A minibinder against Cucurbita cysteine proteinase inhibitor 5-like

The binder covers a two-part surface on cysteine proteinase inhibitor 5-like from Cucurbita: a long, greasy N-terminal helix, and a neighbouring patch of loops and strands bearing a tryptophan and several lysines. The binder is an 86-residue miniprotein with four helices. All structures here are models, and the binding outcomes are predicted from them rather than measured.

Target sequence: MKSYSTSLFLVLLLPILAIAQNENQVGSWKPIANVNDPQIQEIGKFAVKENNLESKNSLVYKRVVSGESQVVSGINYRLVIEVKDGSSDAQYQAVVLEKKWEHSKQLVSFTRLT

Starting binder: SDVFSELIDKFLELARRLKKRFPNDADKLDKMIRYLEENKRAHKAAKLSASKQADVLEQVLAAVLDFVRNNPDKVQAVKKLVREIA

The two are predicted to dock like this:
Amino acid sequence: MKSYSTSLFLVLLLPILAIAQNENQVGSWKPIANVNDPQIQEIGKFAVKENNLESKNSLVYKRVVSGESQVVSGINYRLVIEVKDGSSDAQYQAVVLEKKWEHSKQLVSFTRLT
Amino acid sequence: SDVFSELIDKFLELARRLKKRFPNDADKLDKMIRYLEENKRAHKAAKLSASKQADVLEQVLAAVLDFVRNNPDKVQAVKKLVREIA
């Protein structure tokens, strides 16, 4: 009988191979348990920084309010970020694609919430 | 035995065999191998938390998906190699 690690290796890869054959399938969105995790904070800071460069804006990062993650060809993070916009607080939804094995992040969208 | 380290070793074997099969993708596969080796080394030095282990495995699965997505030859190669490694 194959070892437990062998069985787990197979079980982890089978859904990935199914997704690979259908570009409309992706992993489900999962809540991020601890948005205060430094790695999540860094993604939030990256999103605000990239938006400021692209939109010539001066938002000041405050915190990640909440978020979700999703396995794709990378990991999508969908975050609600609180920022300072002049004298007012505002909230934005950002989507950031991260590939840690490539040391890369890409801001996919940045949208003001009402 | 340590299940996380054994899984990393299986993913390393997969990535290394894929590198031999798809030499034009060597740079991409080297990034995956380097990520696996770094986390194995870190885990050996000071056991990674369960949440960090899960994050590493999720990232590796995303890397495999990125490598094979919409490429039938790569999907079939992974299917065959996974059977052989298992």

At the outset, binder helices 1 and 4 lie against the target's N-terminal helix, around its F9 and L13. Binder helix 3 spans both parts of the site, reaching from that helix to target G74, I75, K100 and W101. Each variant carries binder substitutions made on the running best, initially the starting design, and is compared with it.

N70G gives a better predicted binder and becomes the running best. The position lies in the loop after helix 3, where asparagine and glycine alike only graze target A20 and E23. The contacts do not explain the gain, though glycine may let the backbone turn more easily.

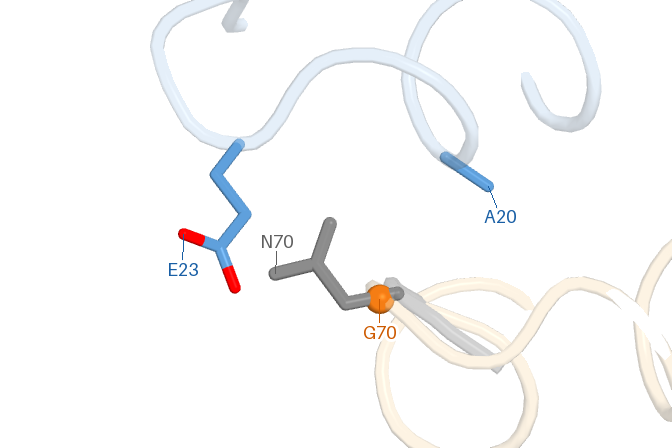
N70G beside target A20 and E23, with the old side chain gray, the new one orange and target residues blue. These views use one predicted model apiece and draw its polar contacts as dashes; the text goes by what most predictions agree on, which may be fewer bonds.

Q59F with R69G comes out far behind in the prediction. In the running best, Q59 on helix 3 rests against target K100 and hydrogen-bonds to its backbone, while the binder's loop residue R69 bonds to the backbone of target E23 and Q25. Neither new side chain can make such bonds, and the variant cannot be placed reliably on the target. Either substitution could be responsible.

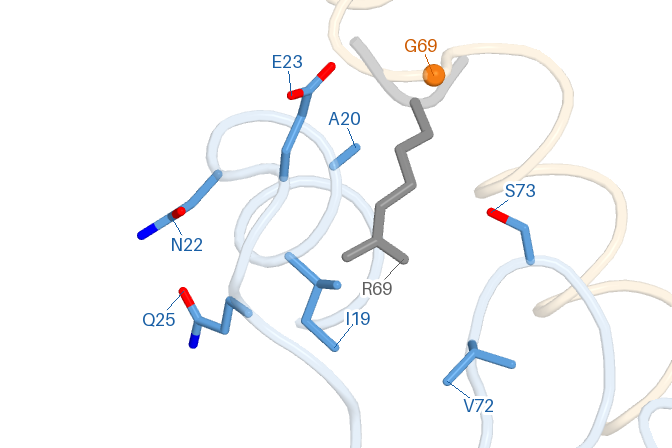
R69G, overlaid on the earlier design's pose, near target E23, Q25 and S73.

A63E with I85Q makes a much poorer predicted binder. A63 on helix 3 sits against target W101, and I85 on helix 4 against target F9; with both replaced, no dependable binding arrangement emerges. Polar groups are probably poor partners for these aromatic surfaces, but the two effects cannot be separated.

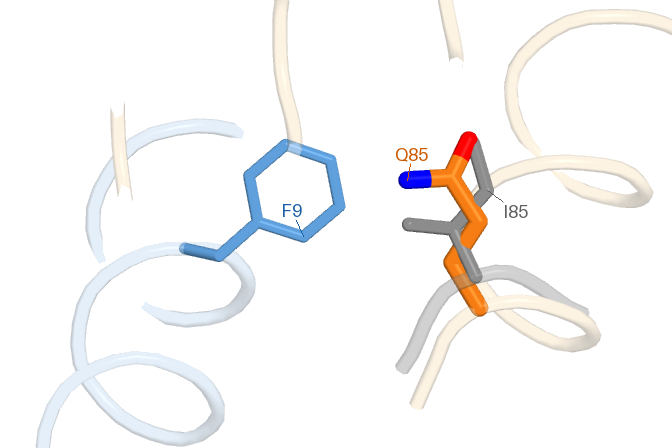
I85Q, overlaid on the earlier design's pose, beside target F9.

The prediction puts E6S with A63L behind. On helix 1, serine loses the glutamate's hydrogen bond to target S5 and hardly reaches that residue. Leucine still meets target W101, but binder D66 loses both its contact with that ring and its salt bridge to target K99. The larger side chain may hold the target's loop away, although E6S could also contribute.

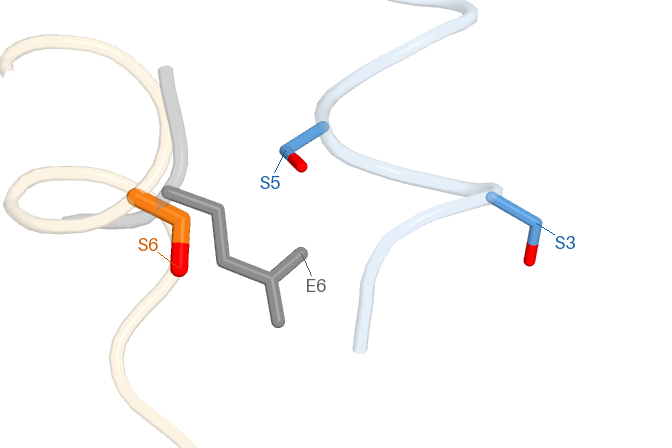
E6S near target S3 and S5.

Q59F alone comes out far behind in the prediction, and the model finds no convincing placement for it. This substitution is therefore enough to cause a large loss without R69G. Glutamine's amide can bond to the backbone of target K100, whereas phenylalanine presumably crowds that backbone and leaves it without a partner.

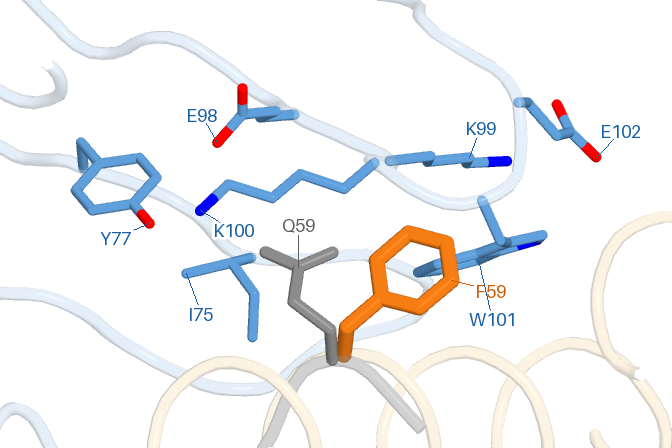
Q59F, overlaid on the earlier design's pose, among target I75, Y77 and E98 through E102.

With R69W, the design is a far poorer predicted binder. Tryptophan lies against target I19, A20 and E23, but the arginine's hydrogen bonds to the backbone of target E23 and Q25 disappear. This loop position seems to suit a flexible, positively charged side chain better than a bulky ring, even one that finds nonpolar surface to cover.

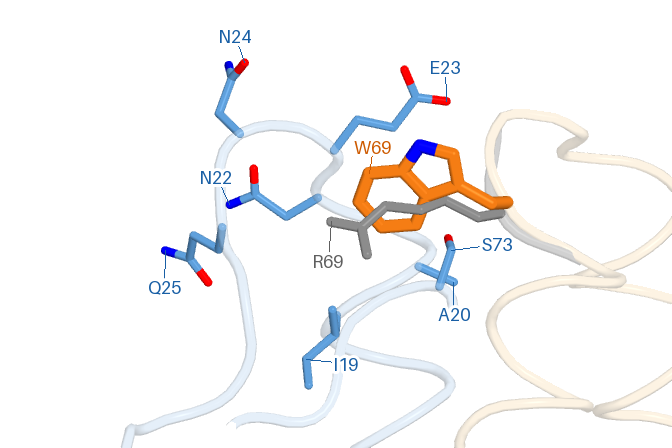
R69W near target I19, A20, E23 and Q25.

E58W with V82F falls far behind in the prediction. On helix 3, tryptophan trades the salt bridge to target K30 for simple contact, keeping target V71 and losing I75. On helix 4, phenylalanine extends the valine's contacts with target F9 and L13 to L10, L14 and L17, while binder F11 loses touch with target L13. The missing charge pair, crowding along the target helix, or both could outweigh the added contact.

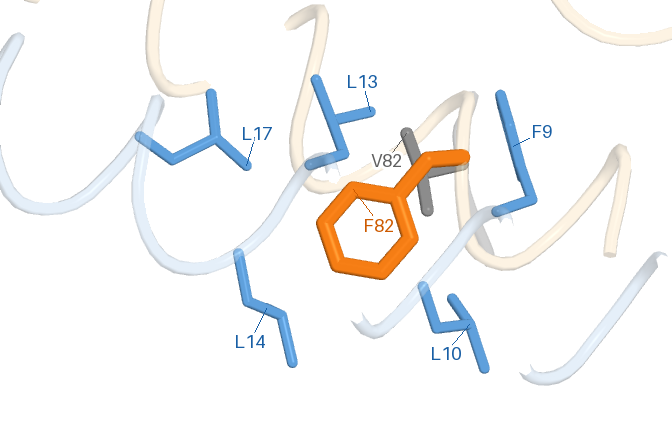
V82F against target F9, L10, L13, L14 and L17.

E58D comes out ahead in the prediction and joins N70G in the running best. Aspartate, shorter by a methylene, keeps the salt bridge to target K30 while giving up contact with target V71 and I75. That suggests the charge pair matters more here than the packing, and that a shorter acid makes it more comfortably.

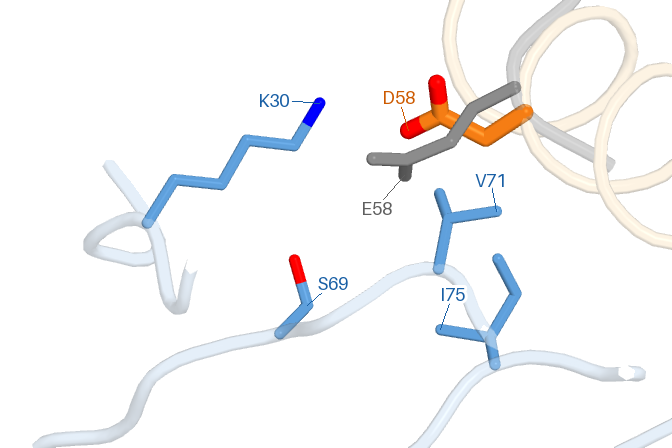
E58D with target K30, S69, V71 and I75.

On this new background, Q59F is again a far poorer predicted binder. Binder Q59 now hydrogen-bonds to target E98 as well as to the K100 backbone. Phenylalanine can supply neither bond, which may be why the variant has no well-defined position on the target.

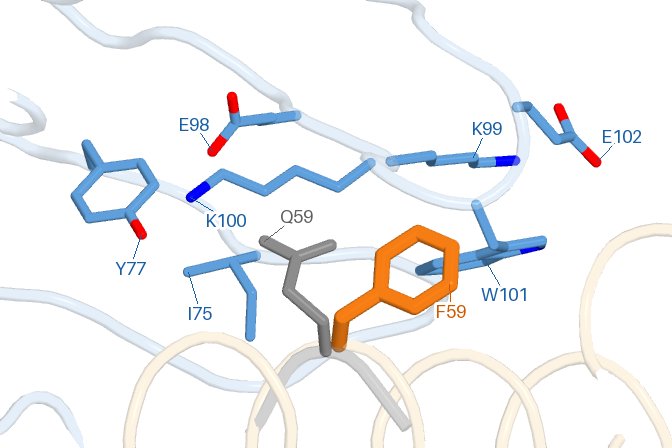
Q59F, overlaid on the earlier design's pose, near target E98, K100 and W101.

Pairing Q59F with D73E also lands far behind in the prediction, with the complex again uncertain. Binder D73, on helix 4, has no persistent target contact, and lengthening it does not make up for losing the glutamine that engages target E98 and K100.

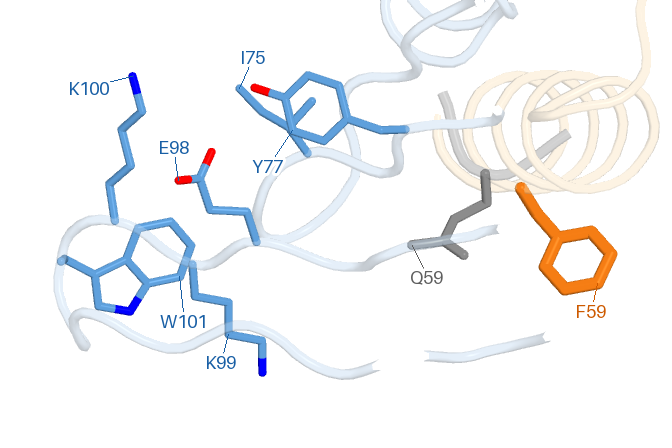
Q59F with target I75, Y77 and E98 through W101.

L57H comes out about level in the prediction and is not kept. The leucine on helix 3 only brushes target L12, while histidine settles against it; elsewhere, binder E6 stops packing against target S5. The position appears peripheral enough to accept a more polar side chain.

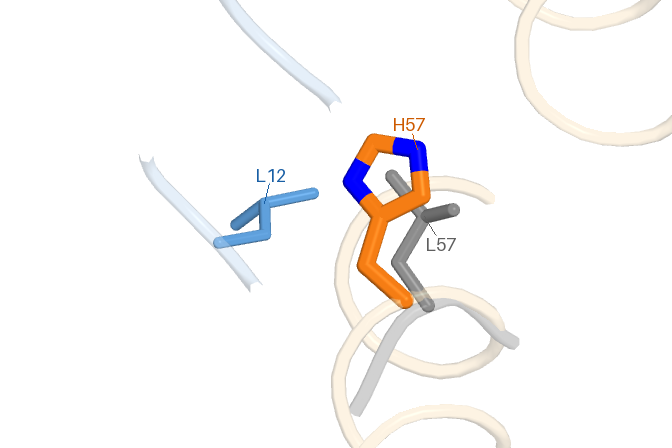
L57H beside target L12.

K52Q leaves the prediction essentially unchanged, and the running best stands. Lysine and glutamine at this helix 3 position both skim target Q39, so the positive charge seems dispensable. A hydrogen bond appears between binder K79 and target Q21, without evident net benefit.

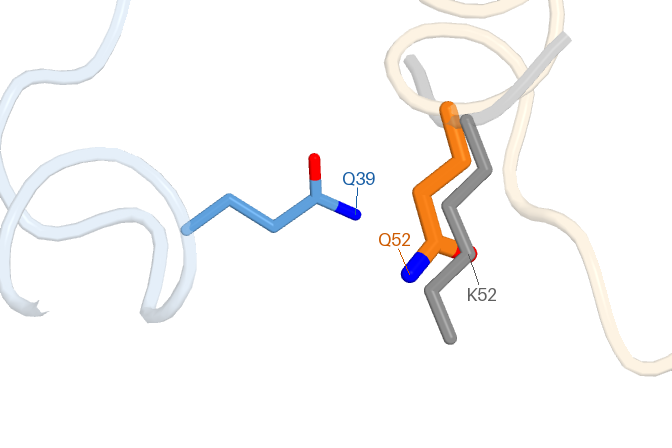
K52Q beside target Q39.

E6I is about as good a predicted binder as the running best, and is set aside. Isoleucine gives up the hydrogen bond to target S5 and instead leans on target M1 and S5. Nearby, binder V3 loses target S5 and binder K10 loses target T6, while at the other end of the chain V82 and A86 gain target L10 and T6, respectively. These shifts may roughly cancel.

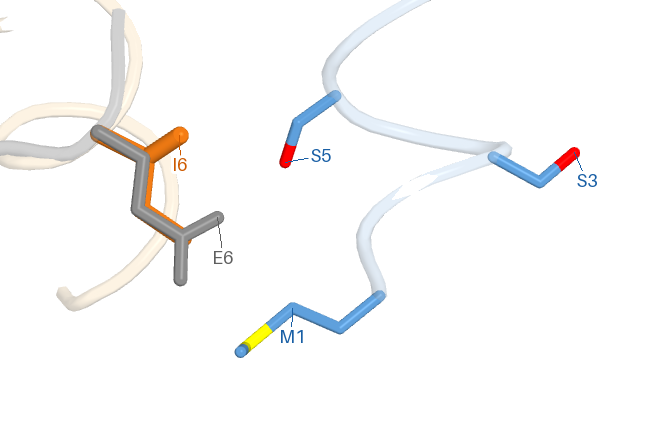
E6I near target M1, S3 and S5.

L61I with R69K roughly ties in the prediction, so neither is carried forward. On helix 3, the beta-branched isoleucine keeps target L12 and I16 but loses L13, and binder L65 parts from target I19. In the running best, R69 now hydrogen-bonds to target S73, which lysine scarcely reaches. Binder K79 picks up target L17, perhaps offsetting these losses.

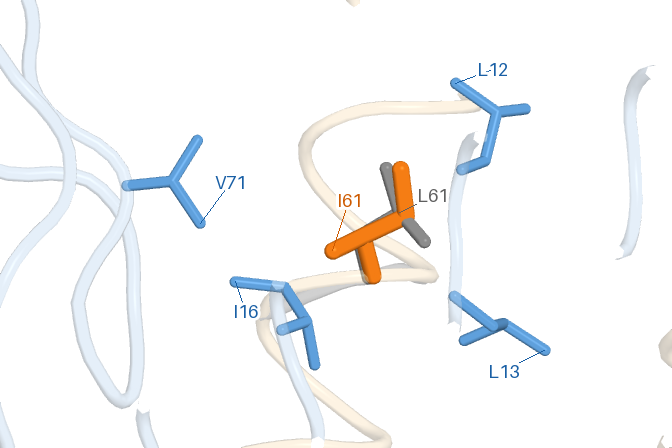
L61I among target L12, L13, I16 and V71.

A63V is a poorer predicted binder. Valine still touches target W101, but binder D66 loses its contact with that ring, just as in the variant containing A63L. Here the substitution stands alone, which strengthens the inference that alanine's small size lets the tryptophan lie close against helix 3.

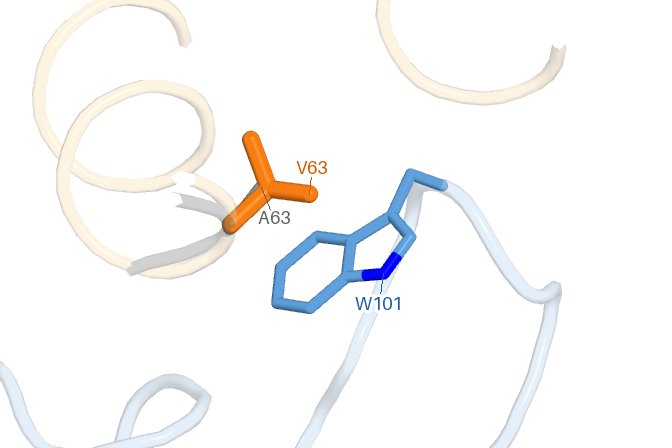
A63V beside target W101.

K10Y makes little difference to the prediction and is not adopted. Tyrosine on helix 1 reproduces the lysine's contacts with target S5, T6 and F9, including the hydrogen bond to T6, although binder V64 loses target L13. A nonpolar body with a polar tip seems sufficient, with or without a charge.

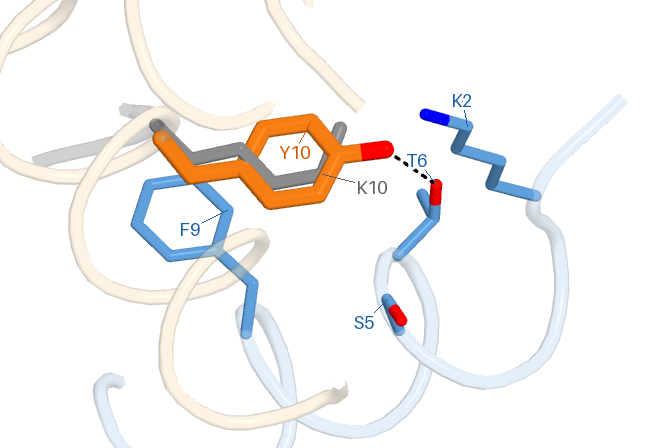
K10Y with target K2, S5, T6 and F9.

E6D with D58E comes out behind in the prediction. The shortened acid at binder position 6 loses its hydrogen bond to target S5. The restored glutamate at 58 returns to target V71 and I75, this time without the K30 salt bridge. Since E6I shed the S5 bond at no clear cost and E58D helped alone, the reversal is the likelier cause, though this variant does not isolate it.

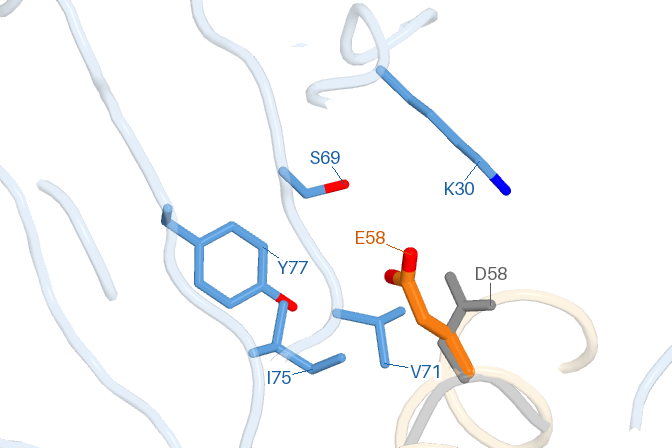
D58E near target K30, V71, I75 and Y77.

R69K with V78A is a better predicted binder, and both enter the running best. Lysine exchanges the arginine's bond to target S73 for contact with target E23 and a hydrogen bond to the Q25 backbone. On helix 4, alanine still touches target L17, while binder V75 gains target A20 and binder K79 gains target L17 and a hydrogen bond to Q21. Binder D55 loses a hydrogen bond to target Y77. The smaller residue may let helix 4 settle closer, but neither substitution is tested alone, so the credit belongs to the pair.

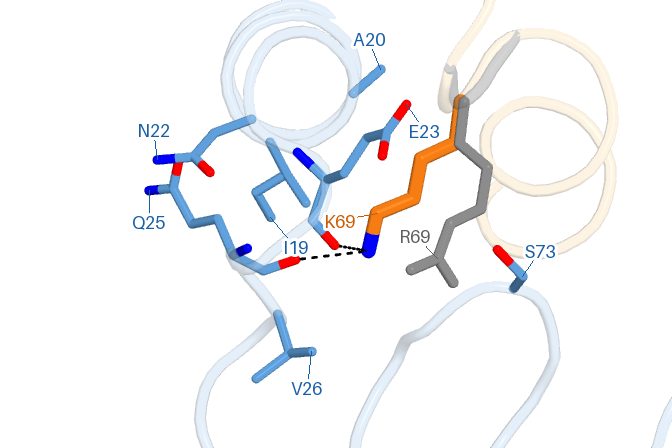
R69K near target A20, E23, Q25 and S73.

This design, carrying N70G, E58D, R69K and V78A, is the best overall. It is a far better predicted binder than the starting design, and its interface is modelled with confidence.

Final binder: SDVFSELIDKFLELARRLKKRFPNDADKLDKMIRYLEENKRAHKAAKLSASKQADVLDQVLAAVLDFVKGNPDKVQAAKKLVREIA

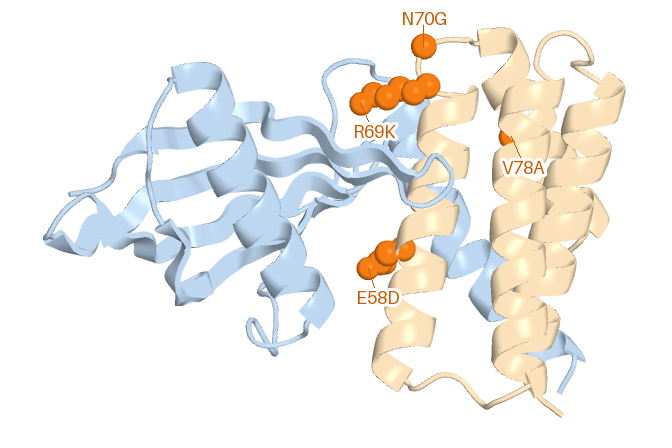
The final complex, with the target pale blue, the binder pale orange and the substitutions E58D, R69K, N70G and V78A as orange spheres.

The predictions favor a nonpolar cradle for the target's N-terminal helix. Binder L7, F11, L14, V82 and I85 surround target F9, and binder L61, V64 and L65 continue the surface along target L12 to A20. Many of these go unvaried, so their role rests on the modelled contacts. Further along, the favored combination is alanine at binder position 78, a flexible cationic side chain at 69 and glycine at 70.

On the rest of the site, the predictions favor closely fitted side chains on binder helix 3: aspartate at 58 for target K30, glutamine at 59 for the target K100 backbone, and alanine at 63 against target W101, with binder D55 and D66 pairing with target K100 and K99. Binder positions 6, 10, 52 and 57 each tolerate a quite different residue without gain. The substitutions to avoid are phenylalanine at 59, tryptophan at 69 and added bulk at 63. Large aromatics at 58 and 82 and a polar residue at 85 are also suspect, although they appear only in paired substitutions.